How can a small protein cover a greasy surface that is studded with positive charge? The Escherichia coli toxin YpjF poses this problem along a helix where valines, a leucine and an isoleucine lie among arginines, with loops nearby that expose backbone groups. A partner must bury the hydrocarbon without stranding the polar atoms away from water.

The target sequence is: MNTLPATISQAAKPCLSPVAVWQMLLTRLLEQHYGLTLNDTPFSDETVIKEHIDAGITLADAVNFLVEKYELVRIDHRGFSWQQQSPYISVVDILRARRSTGLLKTNVK

The starting binder, a minibinder of 63 residues, is: DIFASFLAALRSSLDQLSESEAEDAAANILSVFIDKNGIDDDDDIDYLIYAISYIIEAAEKKQ

Here is the predicted structure of the unmutated complex.
Amino acid sequence: MNTLPATISQAAKPCLSPVAVWQMLLTRLLEQHYGLTLNDTPFSDETVIKEHIDAGITLADAVNFLVEKYELVRIDHRGFSWQQQSPYISVVDILRARRSTGLLKTNVK
Amino acid sequence: DIFASFLAALRSSLDQLSESEAEDAAANILSVFIDKNGIDDDDDIDYLIYAISYIIEAAEKKQ
Repeated sequence: MNTLPATISQAAKPCLSPVAVWQMLLTRLLEQHYGLTLNDTPFSDETVIKEHIDAGITLADAVNFLVEKYELVRIDHRGFSWQQQSPYISVVDILRARRSTGLLKTNVK
Repeated sequence: DIFASFLAALRSSLDQLSESEAEDAAANILSVFIDKNGIDDDDDIDYLIYAISYIIEAAEKKQ
């Protein structure tokens, strides 16, 4: 009779709560694009995250509220083109954050 | 072209969803697609990410 360690490895989505997913992505987005930690924002509080999720607020909108409120400046736009410089997060940034945190691929490395 | 077919199907799926639902759905659908088809090339994945973001942003502007 083999012991089955299935509870250790499952599809990533069932193992992570929506709050946990937000914590990972917010941490990545804030650090990469603004040089902030999660603890620098209200999103260090899981209840705040849950309220945003329950309200149907997108992750991009949640970050962009902070950008507007605190007038954040992106740290990752160097040598920017003549086009408008945006301090805001886009869907590209969200999907890339999911990729870099392992939330876009379900396969083990 | 499987990428073009995938993007067309994704576009149809996202048109029926709210913006918050579309973001999560796009991530999940992309995850399944790259896994099922064994897509591991960083340039291909980056292309799909940008194509999906364009689809979502275009749908948002039609509002």

Structures and binding outcomes alike are computed here, not measured.

The binder meets the target with its second and third helices. From helix 2, Ser20 and Glu23 reach the target backbone at Gly56 and Leu59, while Leu30 and Ile34 rest against target Leu104. From helix 3, Ile49, Ile52, Ser53 and Ile56 cover the target's Val91, Val92 and Leu95, while Asp42 and Asp46 pair with its Arg99 and Arg96, respectively.

The first design makes three replacements in helix 2: aspartate 24 to tyrosine, alanine 27 to glycine and isoleucine 34 to leucine. The combination is predicted to be advantageous. Position 24 gives up a salt bridge to target Arg98, but the tyrosine lies against target Pro18 and Val21 and holds Arg98 through a backbone hydrogen bond. Gly27 only grazes the arginine that alanine leaned on, and Leu34 keeps target Leu104 while losing Lys105. Binder Glu23 and Asn28 gain hydrogen bonds to the target's Ala60 backbone and Arg98, respectively. No single replacement can claim the benefit, and all three pass into the running best.

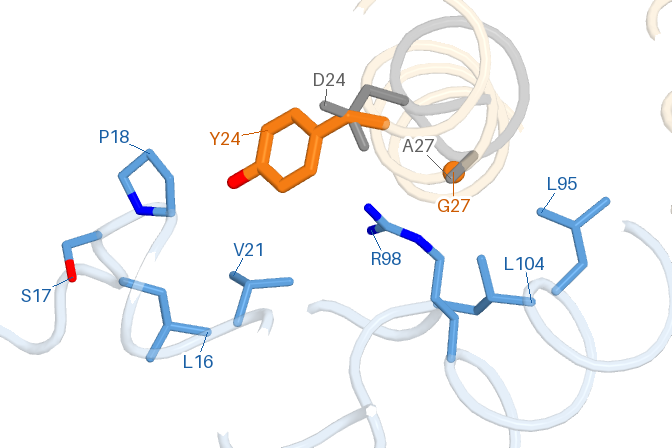
Aspartate 24 to tyrosine and alanine 27 to glycine, with old side chains gray, new ones orange and target residues, including Pro18, Val21 and Arg98, blue. Only one of the repeated predictions is pictured each time, with dashes for its possible hydrogen bonds; some don't hold up in repeat predictions, and the text doesn't count them.

Changing aspartate 46 to glutamate, in helix 3, is predicted to be strongly advantageous. The aspartate by now bridges target Arg96 and Arg99, whereas the glutamate pairs only with Arg96, and binder Asp42 stops nestling against Arg99. These contacts do not explain the gain, although an extra methylene may let the carboxylate meet its partner with less strain. Glu46 is carried forward.

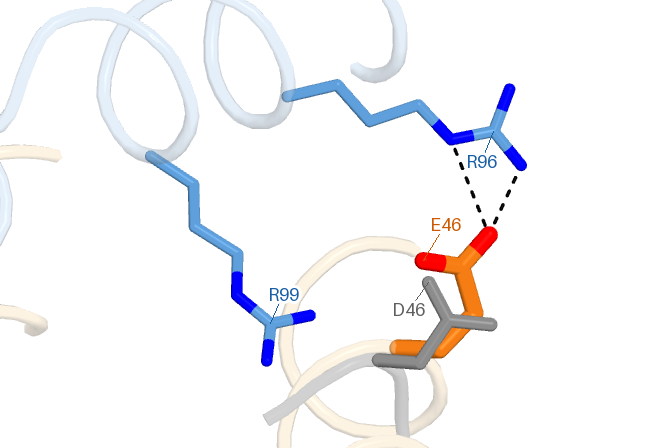
Aspartate 46 to glutamate, beside target Arg96 and Arg99.

Glycine 27 to aspartate, in helix 2, is predicted to be severely damaging. The glycine sits just within reach of target Leu95, Arg98 and Leu104; with aspartate, the binder cannot be placed reliably. Despite the nearby arginine, there is probably too little room, or too little water, for a carboxylate beside these leucines. Gly27 stays.

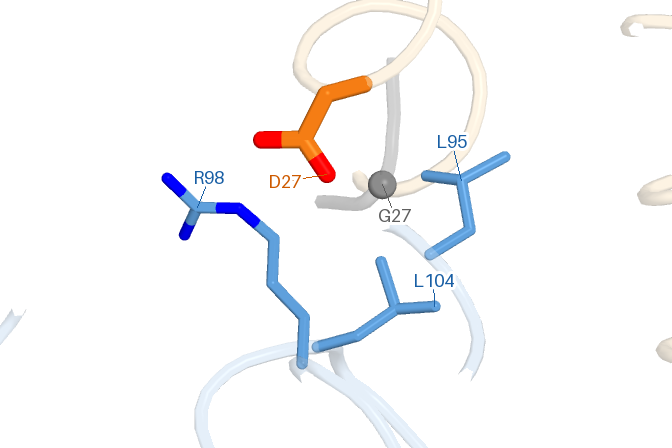
Glycine 27 to aspartate, with target Leu95, Arg98 and Leu104.

In helix 3, isoleucine 49 to tyrosine is predicted to do serious damage. The tyrosine touches the same target residues as the isoleucine, Val92, Leu95 and Arg96, but the binder moves. Its Ser20 leaves target Gly56, and its Tyr24 trades target Pro18 for Pro14 and Arg98. The large ring apparently fits only at the cost of displacing helix 2, and it is not kept.

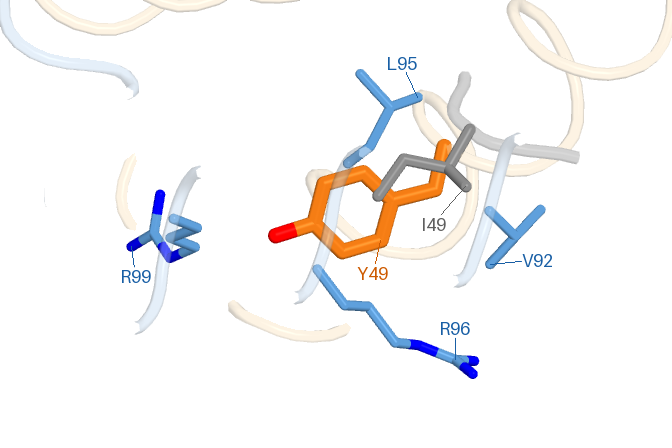
Isoleucine 49 to tyrosine, among target Val92, Leu95, Arg96 and Arg99.

The next design combines asparagine 28 to leucine and valine 32 to tyrosine in helix 2 with isoleucine 45 to tryptophan in helix 3. The predicted effect is highly damaging, and no dependable complex emerges. Leucine cannot reproduce the asparagine's hydrogen bond to target Arg98, and tryptophan may crowd target Arg99, where isoleucine rests. Val32 has no consistent contact to lose. The blame cannot be apportioned, and all three are dropped.

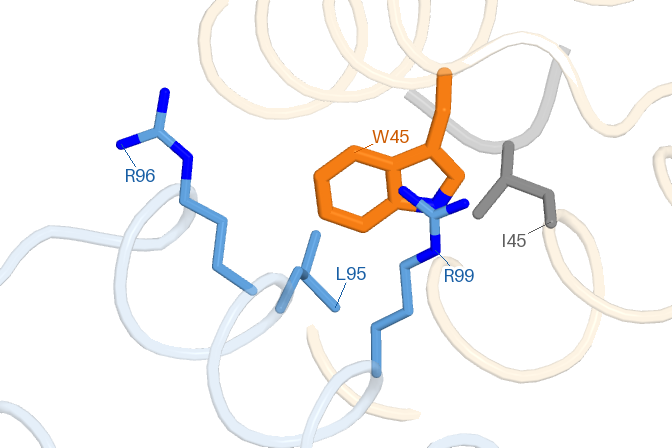
Isoleucine 45 to tryptophan, near target Leu95, Arg96 and Arg99.

Serine 31 to valine, in helix 2, is predicted to be damaging. The serine touches target Leu104 and hydrogen-bonds to its backbone. Valine, lacking a hydroxyl, meets target Gly102 and Leu103 instead. Binder Leu30 and Leu34 lose Leu104 too, and Tyr24 loses its backbone bond with target Arg98. The small polar side chain may help position this target loop, and the running best retains it.

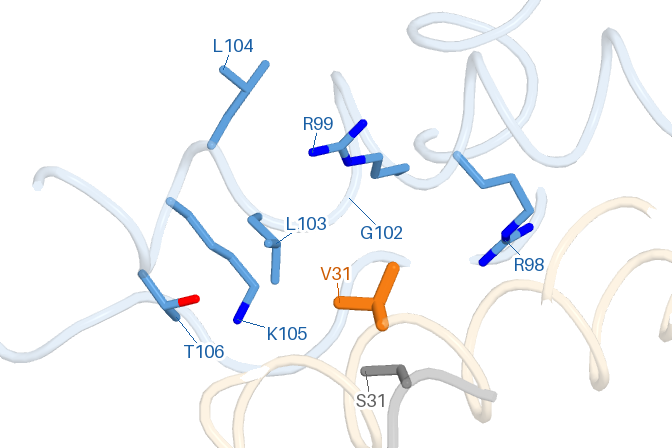
Serine 31 to valine, alongside the target stretch from Gly102 to Thr106.

A design changing isoleucine 49 to leucine is predicted to be very damaging. Where isoleucine spans target Val92, Leu95 and Arg96, leucine reaches only Leu95. Binder Glu23 also loses its bond to target Ala60, and Tyr24 parts from target Pro18. Since these side chains are isomers, the likely issue is where they branch, which decides the shape presented to the target helix. Isoleucine remains.

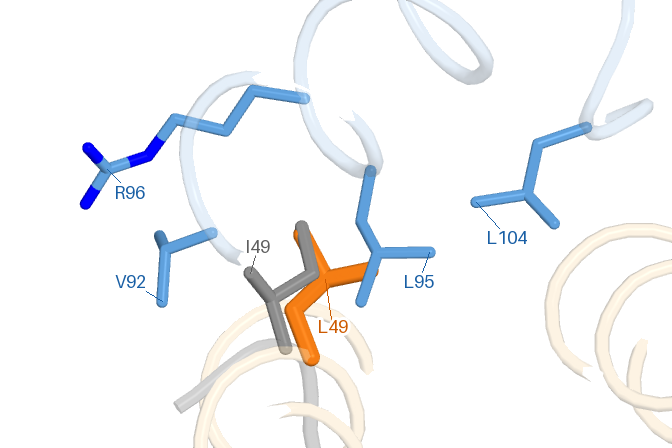
Isoleucine 49 to leucine, with target Val92, Leu95, Arg96 and Leu104.

For tyrosine 24 to tryptophan, in helix 2, the predicted result is damaging. The indole keeps target Val21 and adds packing against Leu25 and Arg98, but abandons Pro18. The binder shifts, its Ser20 losing the bond to target Gly56 and its Glu23 no longer lying against target Leu59. The larger ring seems to buy local contact at its neighbors' expense, so Tyr24 stands.

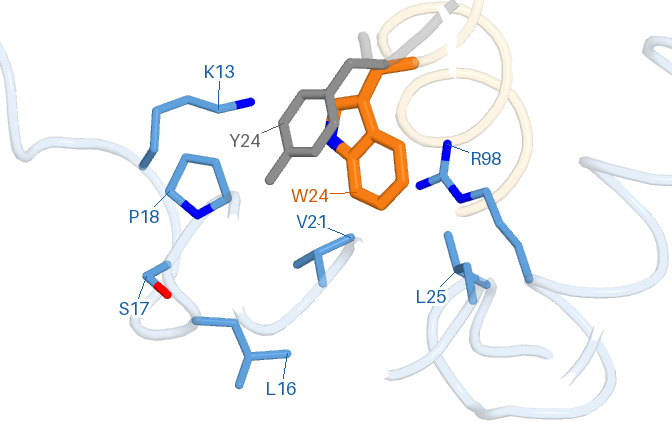
Tyrosine 24 to tryptophan, near target Pro18, Val21, Leu25 and Arg98.

Leucine 30 to methionine, isoleucine 45 to tryptophan and isoleucine 49 to leucine are together predicted to be severely damaging. The original residues supply nonpolar contact from both helices, to target Leu104, Arg99 and the patch around Leu95, respectively. Afterward, the binder's placement is uncertain. Leu49 is harmful alone and could suffice as the cause, leaving the other replacements unjudged. None is retained.

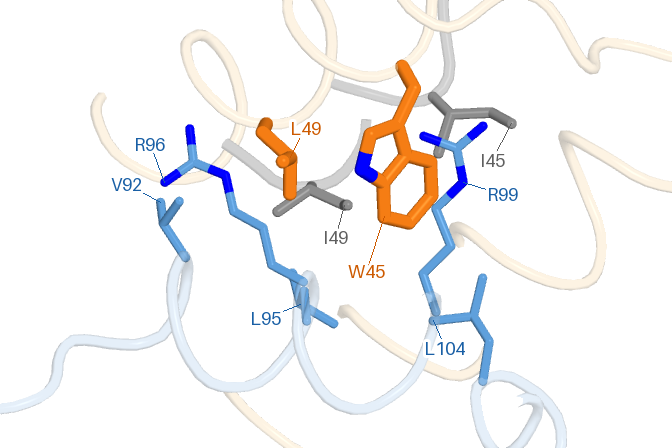
Isoleucine 49 to leucine and isoleucine 45 to tryptophan, with target Val92, Leu95, Arg96 and Arg99.

Serine 20 to alanine, early in helix 2, is predicted to be advantageous. Alanine still sits against target Gly56 and Thr58, but cannot make the serine's hydrogen bond to the Gly56 backbone. No new contact accounts for the gain. Perhaps that bond does not repay the cost of stripping water from the hydroxyl, or alanine's preference for helices steadies the binder. This design becomes the running best.

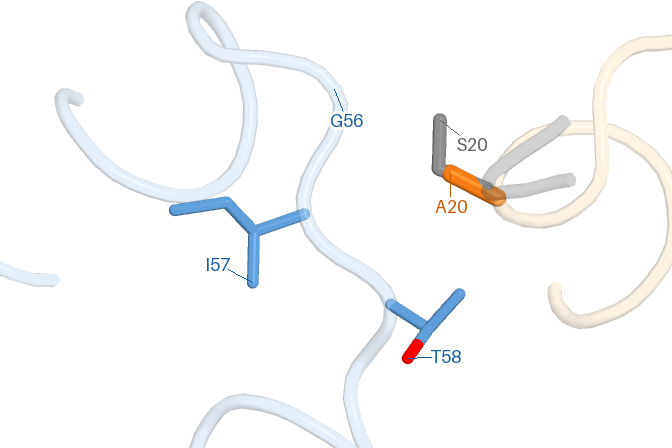
Serine 20 to alanine, beside target Gly56, Ile57 and Thr58.

Returning glutamate 46 to aspartate is predicted to be damaging. In the current binder, either acid bridges both Arg96 and Arg99 of the target, so the pairings cannot explain the difference. The result agrees with the earlier comparison at this helix 3 position, suggesting that reach or helix preference matters alongside charge. Glu46 is kept.

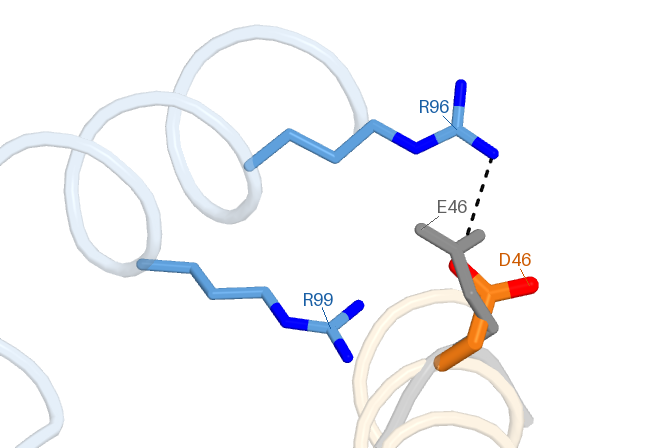
Glutamate 46 to aspartate, with target Arg96 and Arg99.

In helix 2, glutamate 23 to leucine is predicted to be strongly damaging. The glutamate lies along target Thr58, Leu59 and Ile94 and hydrogen-bonds to the backbone of Leu59 and Ala60. Backbone amides at the start of a helix often lack partners, which makes a carboxylate a natural cap. Leucine cannot serve that role, plausibly explaining why no convincing arrangement is found. The glutamate stays.

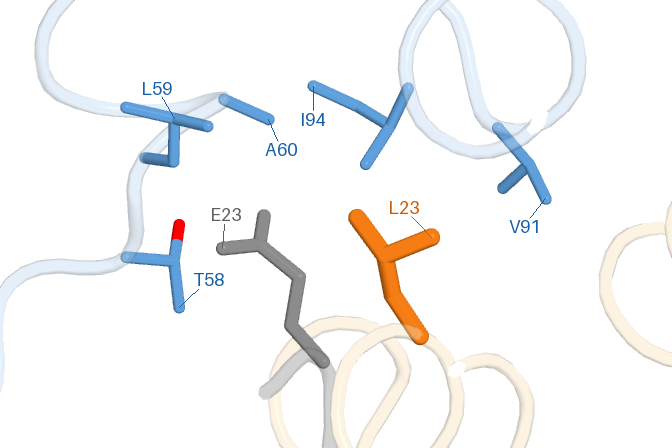
Glutamate 23 to leucine, near target Thr58, Leu59, Ala60 and Ile94.

Heavy damage is predicted when the replacement is isoleucine 49 to methionine. The longer, unbranched chain keeps target Leu95 and Arg96 but exchanges Val92 for Arg99. The binder slides, pulling its Tyr24 away from target Pro18 and Val21. Taken with the tyrosine and leucine results, this suggests that isoleucine's compact branched shape sets the alignment of both helices. The running best is unchanged.

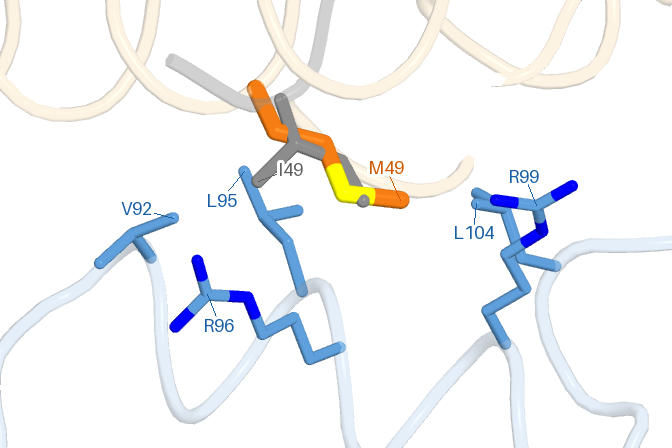
Isoleucine 49 to methionine, among target Val92, Leu95, Arg96 and Arg99.

One turn along helix 3, serine 53 to alanine is predicted to be highly damaging. Both residues touch target Val91 and Val92, so the local contacts offer no explanation. Farther off, binder Ala20 loses target Gly56 and Thr58, and binder Glu23 swaps packing on Thr58 for a hydrogen bond. The hydroxyl may influence the fit indirectly, and Ser53 is retained.

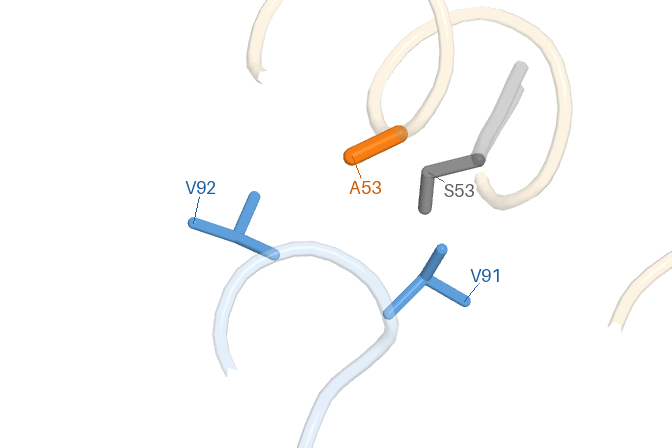
Serine 53 to alanine, beside target Val91 and Val92.

Another design joins tyrosine 24 to aspartate, glutamate 46 to tyrosine and isoleucine 49 to leucine. It is predicted to be very damaging and yields no trustworthy binding geometry. It removes the ring that covers target Pro18 and Val21, the charge that pairs with target Arg96 and Arg99, and the isoleucine over target Leu95. Any of these losses could contribute, and the set is discarded.

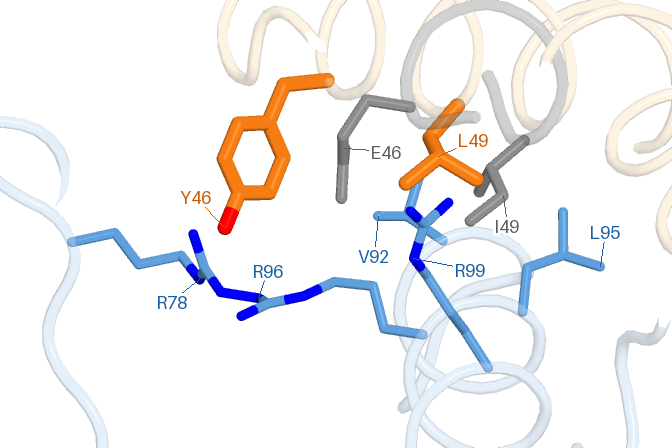
Isoleucine 49 to leucine and glutamate 46 to tyrosine, with target Val92, Leu95, Arg96 and Arg99.

Asparagine 28 to glutamate and valine 32 to aspartate in helix 2, with tyrosine 50 to glutamate in helix 3, are predicted to be tolerated, with an essentially neutral effect. At positions 28 and 50, hydrogen bonds to target Arg98 and Arg96 become salt bridges, but the tyrosine's packing against Val92 and Arg96 is lost. Position 32 stays peripheral, brushing target Lys13 instead of Thr7, and binder Glu21 picks up the target's N-terminal tail. Charge pairing may simply offset the lost packing. These replacements are not adopted.

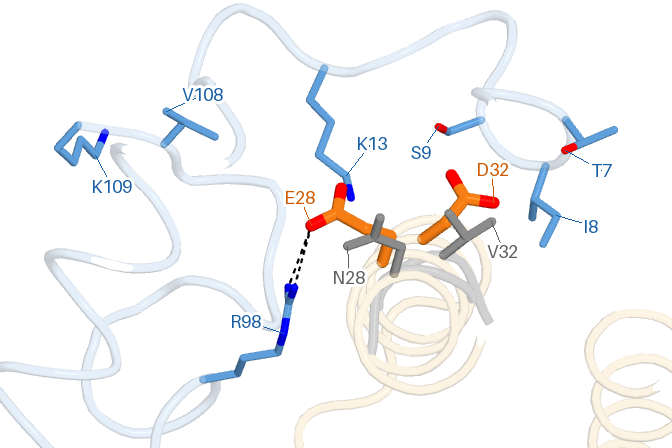
Asparagine 28 to glutamate and valine 32 to aspartate, near target Thr7, Lys13 and Arg98.

The best design overall carries Ala20, Tyr24, Gly27, Leu34 and Glu46. It is predicted to be a large improvement on the start, though its modelled interface is only moderately certain.

Its sequence is: DIFASFLAALRSSLDQLSEAEAEYAAGNILSVFLDKNGIDDDDDIEYLIYAISYIIEAAEKKQ

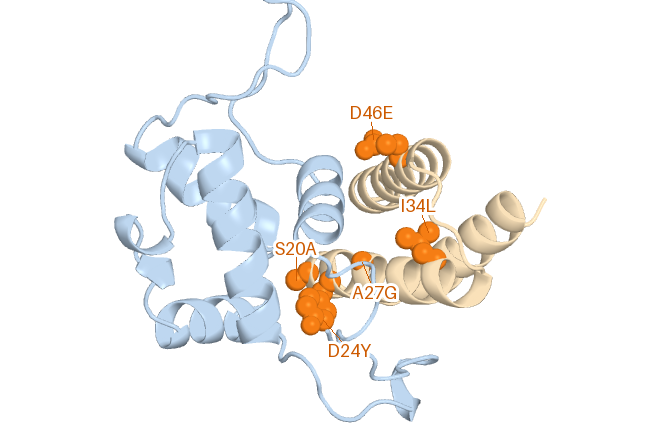
The whole final complex, with the target pale blue, the binder pale orange and side chains that differ from the start as orange spheres.

For this face of YpjF, the predictions favor a closely fitted nonpolar center bordered by acids. On binder helix 3, that means isoleucine at 49 over target Val92 and Leu95, supported by Ile52 and Ile56, with serine at 53 and glutamate at 46 facing the target arginines. On helix 2, they favor alanine at 20, glutamate at 23 to cap the target backbone, tyrosine at 24 against target Pro18 and Val21, and very little bulk at 27. Binder Ser31, flanked by Leu30 and Leu34, suits the target loop at Leu104. Extra acids at binder positions 28, 32 and 50 are acceptable as a set but bring no predicted gain. The changes to avoid are reshaping position 49, enlarging the ring at 24, putting aspartate at 27 or 46, and making positions 23, 31 or 53 nonpolar.